A binder at this site had to reconcile several kinds of chemistry within a short stretch of protein: a helix mixing acidic and basic side chains with aromatic and aliphatic ones, a proline-bearing loop, and a strand with backbone groups available for hydrogen bonding. The target was a putative bacterial pterin-4-alpha-carbinolamine dehydratase, and the binder was a nanobody. Every structure and binding outcome here was a computed prediction, not a measurement.

Target sequence: MARDTTKLTSEELYRFLGRYPLWKHEEGMLRRTYEAPNFLAGIEFVNRLAKVAEAADHHPDIDIRWRKVTLALVTHDAGGITSRDTELAAEADSLFAQVAVAS

Starting nanobody: QVQLQESGGGLVQPGGSLRLSCAASGSVSDIFLQGWYRQDPGKGRELVALIDTDGSTDYAGSVKGRFTISRDNAKNTVYLEMSSLKPEDTAVYYCNAERRVSETDDERFWGQGTQVTVSS

Backbone model:
């Protein structure tokens, strides 16, 4: 089946931003910086995220500065933000919550 | 810059009601979304209710039917009417506003918070 490359409506984007208030709409992308409890937790988060991104065939920009991991998401084929971006962003939040509390 | 000030919090018995207010000042044009969030100490902020410029609303499942968000445009103030309050509603409540900077960029503003405590 064809991938969903339809840009979100303004209403859809705004509801995502309200539901996920640590994500920002900047430079046409969804962006969030995660602060991990330590460097290795940040790397573990990235490793888990990478597997999900590969399975979805949709990949964020990832910037790692010590224990801060910044993700940026956009669907370039659509020229904007699509449900592929918001779904991966929500998954990233879930993955980070698991890493941040894992002992 | 947008400044948001919450008020109306306090101590209330279970089953009681409160009205929270969020007054906006500063550069309030182009605000497209406002909302209420709540936070327990040491936890992330969770959505309570949203209202957009068309008056469309959205609520967290845990408060649907008990809380109502509304806006008074003349006063630049957003309200949260809370009824049938439960102990689990105890939290610091924050208002939020999002302002459109451009087609590709938005800004987010938060208030300083108001405490709501639901206890016998």
């Amino acid at each position: 089946m064809a991938r969903d490359t339809t840009k979100l409506t303004s209403e859809e984007l705004y509801r995502f931003l309200g539901r996920y208030p640590l994500w920002k709409h900047e430079e046409g992308m969804l962006r969030r910086t995660y602060e991990a409890p330590n460097f290795l937790a940040g790397i573990e988060f990235v490793n888990r995220l990478a597997k999900v991104a590969e399975a979805a065939d949709h990949h964020p920009d990832i910037d790692i500065r010590w224990r801060k991991v910044t993700l940026a998401l956009v669907t370039h084929d659509a020229g904007g933000i699509t449900s592929r971006d918001t779904e991966l962003a929500a998954e990233a939040d879930s993955l980070f919550a698991q890493v941040a509390v894992a002992s | 810059q947008v400044q948001l000030q919450e008020s109306g919090g306090g101590l209330v018995q279970p089953g009681g009601s409160l009205r929270l207010s969020c007054a906006a000042s500063g550069s309030v044009s182009d605000i497209f979304l406002q909302g209420w969030y709540r936070q327990d100490p040491g936890k992330g902020r969770e959505l309570v209710a949203l209202i957009d410029t068309d008056g469309s609303t959205d609520y967290a499942g845990s408060v649907k039917g008990r809380f109502t968000i509304s806006r008074d445009n003349a006063k630049n103030t957003v309200y949260l009417e809370m009824s049938s309050l439960k102990p689990e509603d105890t939290a610091v409540y924050y208002c939020n506003a999002e302002r459109r900077v451009s087609e590709t960029d938005d800004e987010r503003f938060w208030g300083q918070g108001t405490q709501v405590t639901v206890s016998s």

Numbering ran sequentially along each chain, without an antibody scheme. In the starting model, the nanobody's CDR1 lay against target Y14, CDR2 faced target R15, G18 and R19, and CDR3 ran along target H25 to G28. Framework residues Y37 and W110 covered target P21. Each mutant was compared with its parent, the best design up to that point, and all replacements were in the nanobody.

The first mutant combined R100->E and D106->S in CDR3. R100 had packed against and hydrogen-bonded to target Y14, while D106 had done both with target H25 and also paired with its backbone. Predicted binding improved over the parent, and both replacements were carried forward. E100 only grazed Y14, S106 kept just the backbone pairing, and L33 lost its packing on Y14. A shrinking set of contacts did not explain the gain, and neither replacement could be credited alone.

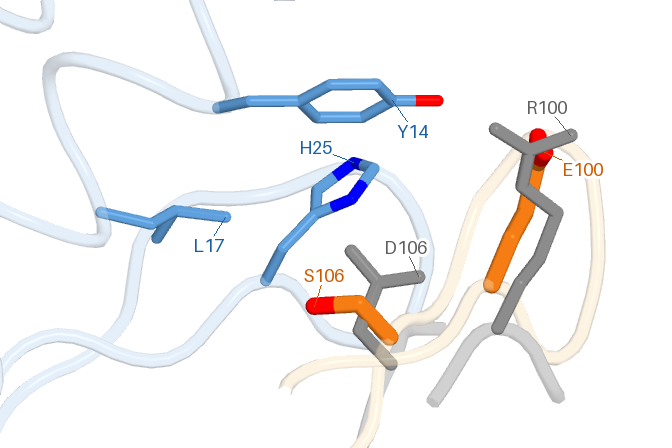
R100->E and D106->S with target Y14, L17 and H25; old side chains are gray, new ones orange and target residues blue. Only one of the repeated predictions is pictured each time, with dashes for its possible hydrogen bonds; the description keeps to bonds found in a majority of the models.

R108->K changed a CDR3 arginine that rested on target P21 and hydrogen-bonded to the backbone of L17, P21 and W23. The modelled interaction was about as favorable as the parent's, so the parent stayed. Lysine still lay on P21 and bonded to L17, suggesting that a long, positive side chain could serve without the full arginine network.

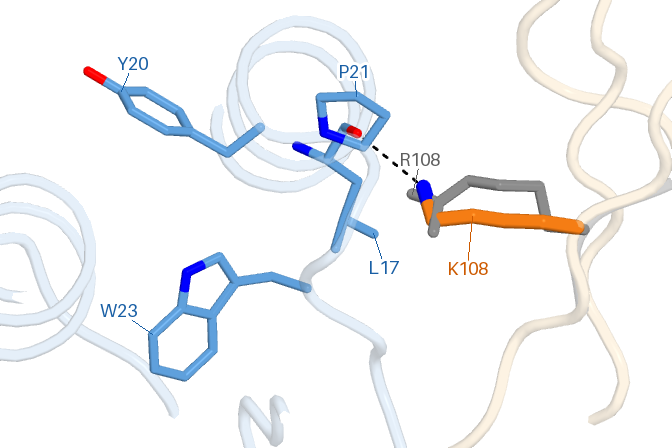
R108->K with target L17, Y20, P21 and W23.

D58->E came together with R108->V. In CDR2, D58 had formed salt bridges with target R15 and R19, while R108 held the backbone around P21. The predicted outlook was neutral, and neither was kept. E58 preserved the bridges and added packing on R19, whereas V108 made no lasting contact. A gain may have offset a loss, or both may have mattered little.

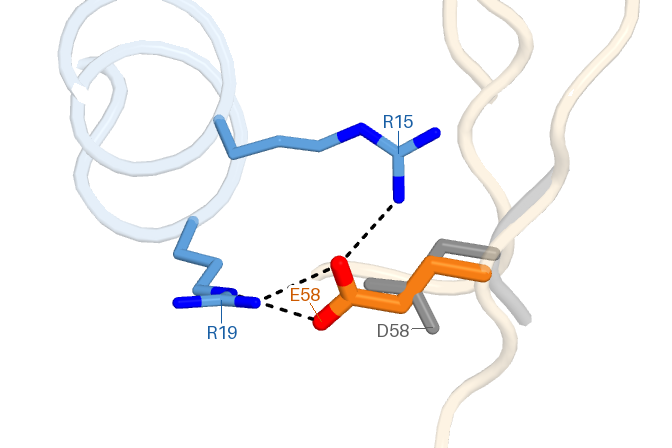
D58->E with target R15 and R19.

R108->N put a short amide in place of the same backbone-binding arginine. The prediction was that it weakened binding, and it was dropped. Asparagine bonded only to the backbone of target P21 and no longer packed there. Lost reach was a plausible cause, though valine had been tolerated in the company of E58.

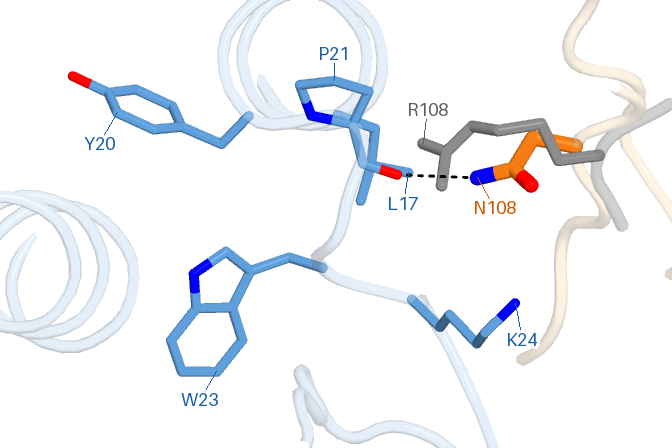
R108->N with target L17, Y20, P21, W23 and K24.

T104->Q and S106->K altered the CDR3 segment whose backbone bonded to the target: T104 to H25, E27 and G28, and S106 to H25. With these in place, the binder was predicted to fall far below the parent and was discarded. The model could not place it reliably. Longer side chains may have disturbed the backbone pairing, but no contacts were available to show how.

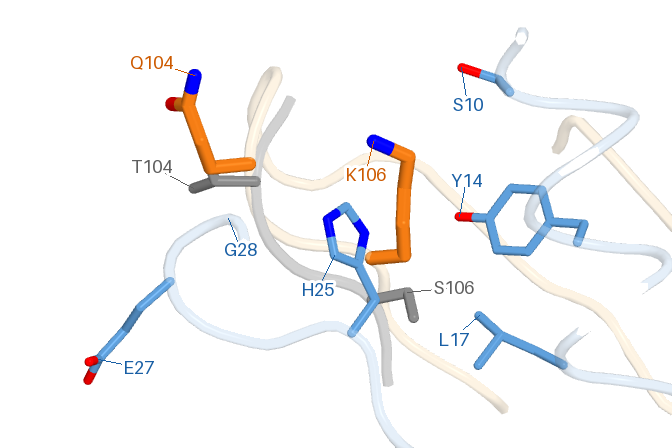
T104->Q and S106->K with target Y14, L17, H25, E27 and G28.

F32->W enlarged a CDR1 ring that had packed on target Y14. According to the structural model, it increased binding, and this mutant became the parent. Tryptophan reached target S10 and E11 as well as Y14, while nanobody L33, E98 and S106 also settled against Y14. The broader ring probably covered more of the helix and helped its neighbors close around the tyrosine.

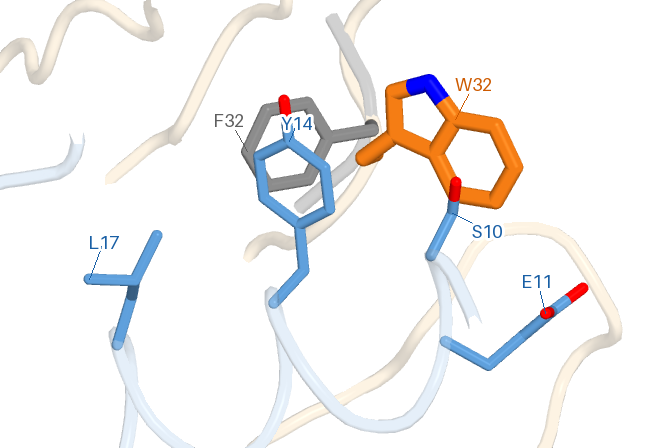
F32->W with target S10, E11, Y14 and L17.

L33->Y and S106->L changed residues that both touched target Y14, with S106 also paired to the H25 backbone. Predicted binding deteriorated sharply, and the pair was set aside. No trustworthy bound arrangement emerged. Added bulk may have crowded Y14, although either replacement could have been responsible.

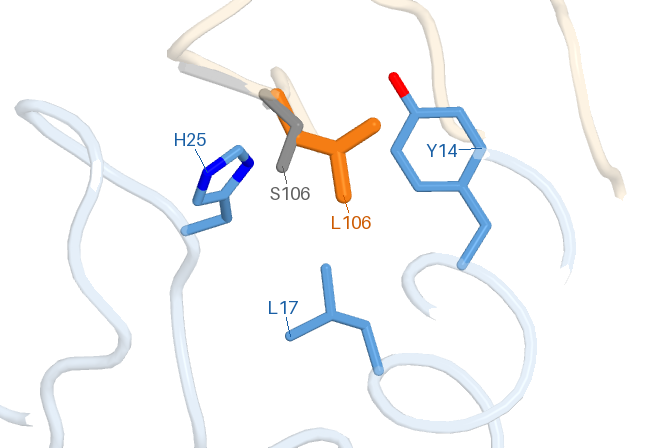
S106->L with target Y14, L17 and H25.

D52->L in CDR2 accompanied S106->E. D52 had formed a salt bridge with target R15, and S106 lay between Y14 and H25. The computed interaction was less favorable than the parent's, and neither was retained. L52 packed on target E11 but gave up the bridge. E106 hydrogen-bonded to Y14 and H25, while T104 lost its bond to H25. The new contacts perhaps failed to repay those losses.

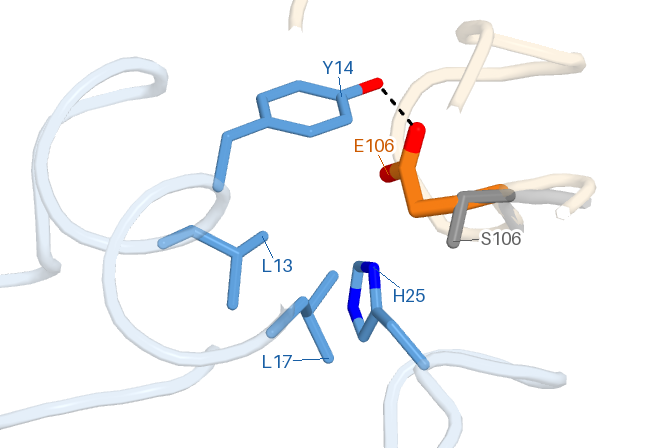
S106->E with target L13, Y14, L17 and H25.

S56->V and R108->F replaced a CDR2 serine that brushed target R15 and the arginine then bonded to the backbone of P21 and W23. The predicted outlook was strongly negative, and the parent stood. V56 remained marginal, and F108 packed on L17 and P21 without hydrogen bonds. A rigid ring may have suited these backbone groups poorly. Lost bonds alone seemed insufficient, given the earlier V108 mutant, and V56 could have contributed.

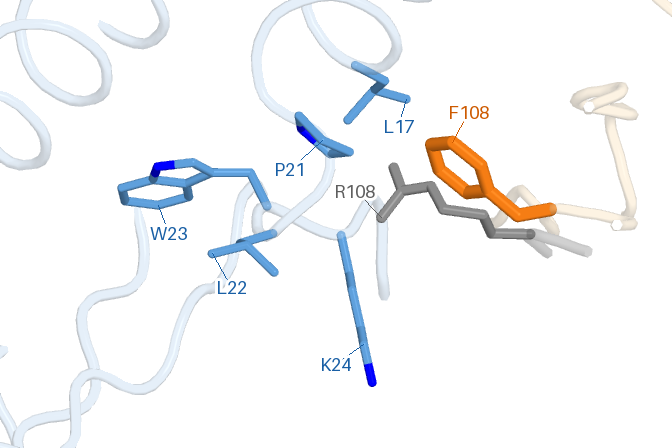
R108->F with target L17, P21, L22, W23 and K24.

E100->G removed a side chain that scarcely met target Y14. Binding was expected to weaken, so glutamate stayed. Glycine was equally peripheral, but W32 lost its packing on target E11. Extra flexibility in CDR3, or the loss of charge, may have acted indirectly.

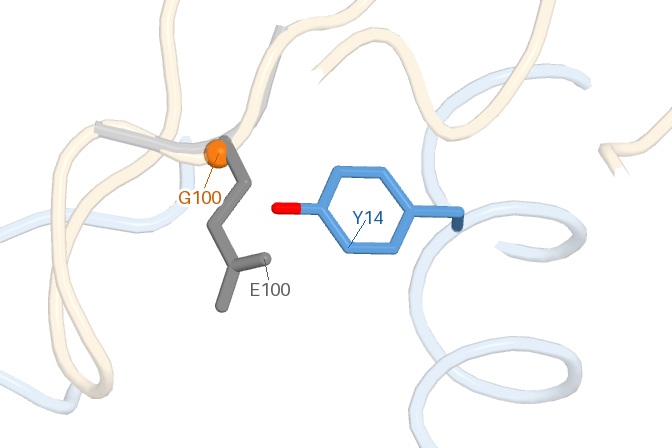
E100->G with target Y14.

D105->S shortened a CDR3 residue that packed on target E26 and hydrogen-bonded to the E27 backbone. The modelled binder appeared to match the parent and did not replace it. Serine only skimmed Y14 and H25 to E27. The aspartate's contacts may have been worth little because they placed an acid beside acidic target residues.

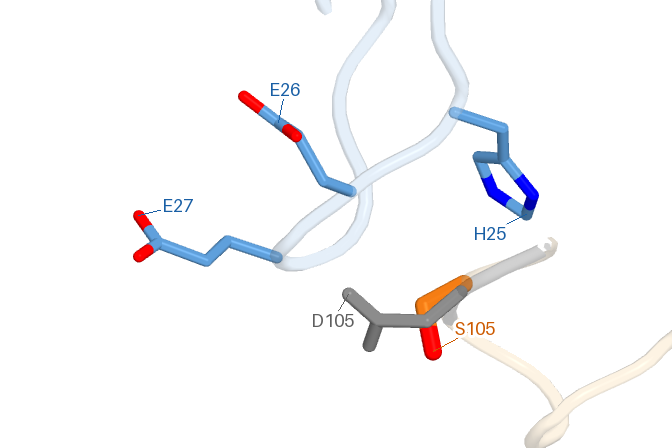
D105->S with target H25, E26 and E27.

L33->A was then combined with D105->S, changing the leucine on target Y14 and the aspartate beside E26 and E27. The model indicated decreased binding, and both were left behind. A33 still touched Y14, and S105 again made only glancing contact. Since D105->S alone had been neutral, the likely cause was alanine's smaller nonpolar surface against the tyrosine.

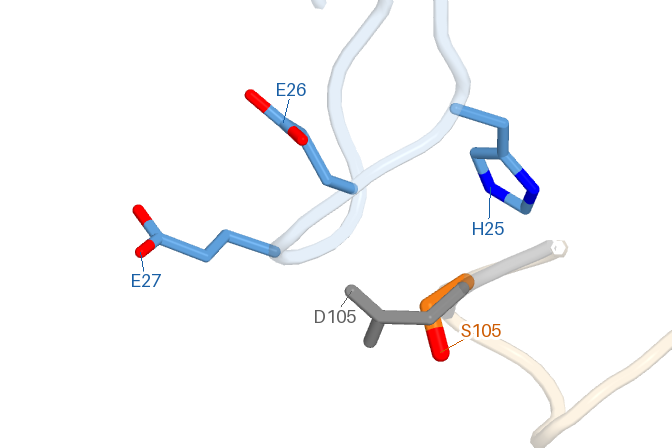
D105->S with target H25, E26 and E27.

S56->D added a charge where serine had lightly touched target R15. Predicted binding held steady, and serine was retained. The aspartate sat near the like charge of target E11 and formed no bridge to R15. This position was probably exposed enough to tolerate the mismatch.

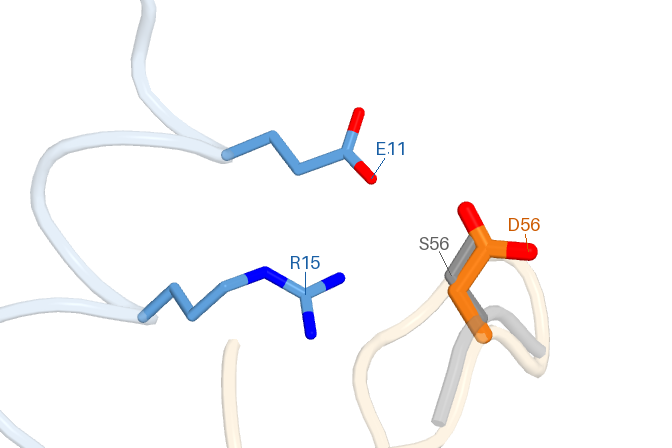
S56->D with target E11 and R15.

T57->E changed the neighboring CDR2 residue, also at the fringe of target R15. The computed interaction was about equal to the parent's, which remained in place. Glutamate found no stable partner, suggesting that an acid gained nothing merely by being in the loop facing the arginines.

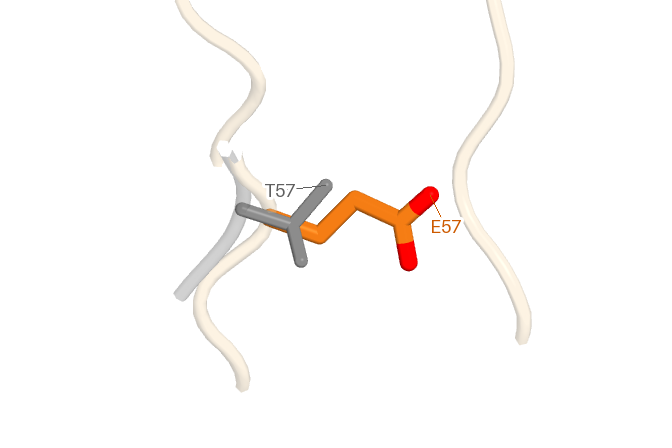
T57->E, with no target residue close enough to be drawn.

R99->Q and T104->N changed a CDR3 arginine that grazed target Y14 and the threonine bonded to H25, E27 and G28. The predicted outlook was neutral, and neither was adopted. Q99 stayed peripheral. N104 lost the H25 bond but kept the backbone pairing with E27 and G28 and the packing on G28, which probably mattered more than the threonine itself.

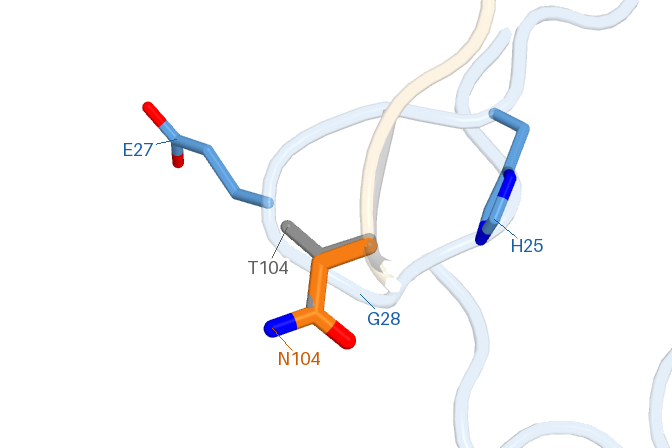
T104->N with target H25, E27 and G28.

D58->R reversed the charge of a residue salt-bridged to target R19. It was predicted to weaken binding greatly and was rejected. The model no longer settled on a dependable complex. Repulsion from R15 and R19 was the likely reason, consistent with both aspartate and glutamate having formed bridges there.

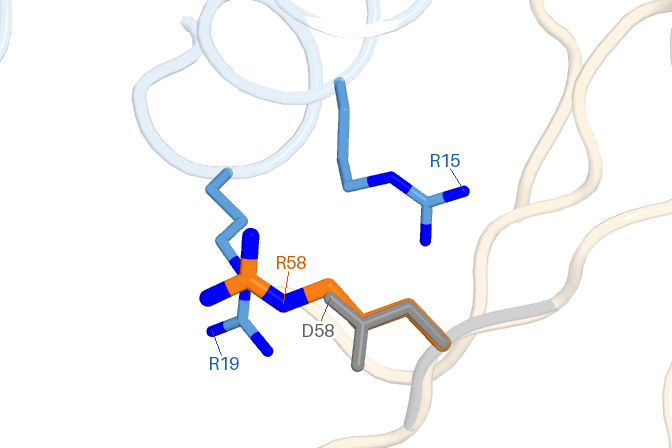
D58->R laid onto the parent's pose, with target R15 and R19.

D58->E returned alongside E98->I in CDR3. D58 had bridged to target R19, and E98 had packed on Y14 and L17. With both in place, the binder was predicted to outbind the parent, and it took over that role. E58 bridged to and packed on both R15 and R19, and I98 lay on Y14 and L17. S56 gained a backbone hydrogen bond to R15, and S106 gained hydrogen bonds to Y14 and H25. Longer reach at 58 and an uncharged side chain on a nonpolar patch were both plausible benefits, but were not separated.

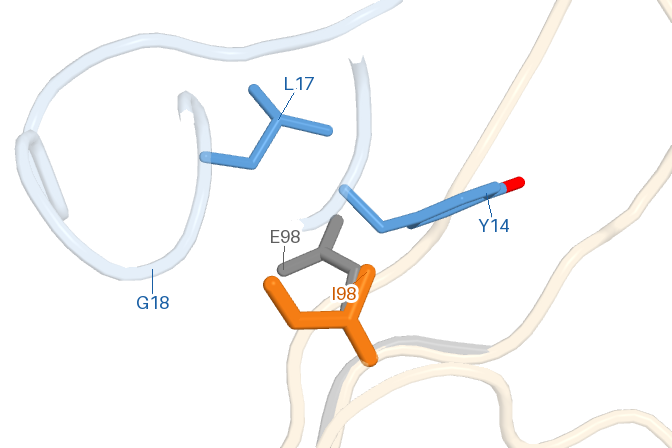
E98->I with target Y14, L17 and G18.

L50->Q and E58->D changed the CDR2 leucine lying on target G18 and the glutamate spanning R15 and R19. According to the model, binding decreased, so the parent was kept. Q50 made only faint contact, D58 bridged to R19 alone, and S56 lost its bond to R15. Poorer cover of the small glycine and shorter reach toward the arginines may each have contributed.

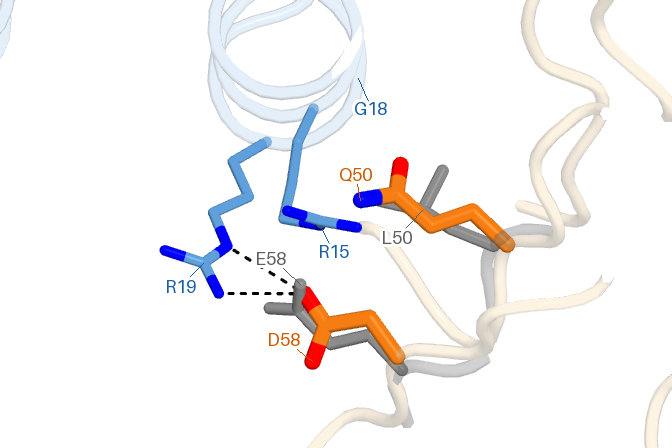
E58->D and L50->Q with target R15, G18 and R19.

The best design overall carried F32->W, D58->E, E98->I, R100->E and D106->S. It was predicted to bind far better than the starting nanobody, with a confidently modelled interface.

Final nanobody: QVQLQESGGGLVQPGGSLRLSCAASGSVSDIWLQGWYRQDPGKGRELVALIDTDGSTEYAGSVKGRFTISRDNAKNTVYLEMSSLKPEDTAVYYCNAIREVSETDSERFWGQGTQVTVSS

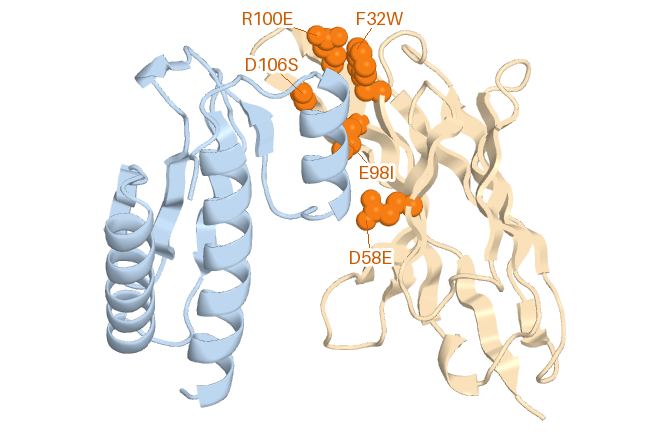
The final complex, with the target pale blue, the binder pale orange and side chains that differ from the start as orange spheres.

The predictions favored nonpolar cover around target Y14 and L17: a broad aromatic at nanobody position 32, leucine over alanine at 33, and isoleucine at 98, though the last was tested only with E58. They favored an acid at 58 facing target R15 and R19, with glutamate reaching both. The best design also kept D52 against R15, L50 over G18, and the untested framework contacts of Y37, L47 and W110.

In CDR3, the models favored backbone pairing from positions 104 and 106 to target H25, E27 and G28. Serine suited 106, where every longer residue came in a poorer mutant, always with a second replacement. Arginine or lysine suited 108 beside target P21. Positions 56, 57, 99 and 105 tolerated the polar replacements tried, without predicted gain. The predictions argued against a positive charge at 58, glycine at 100 and asparagine at 108, and, less directly, against aromatic bulk at 33 or 108.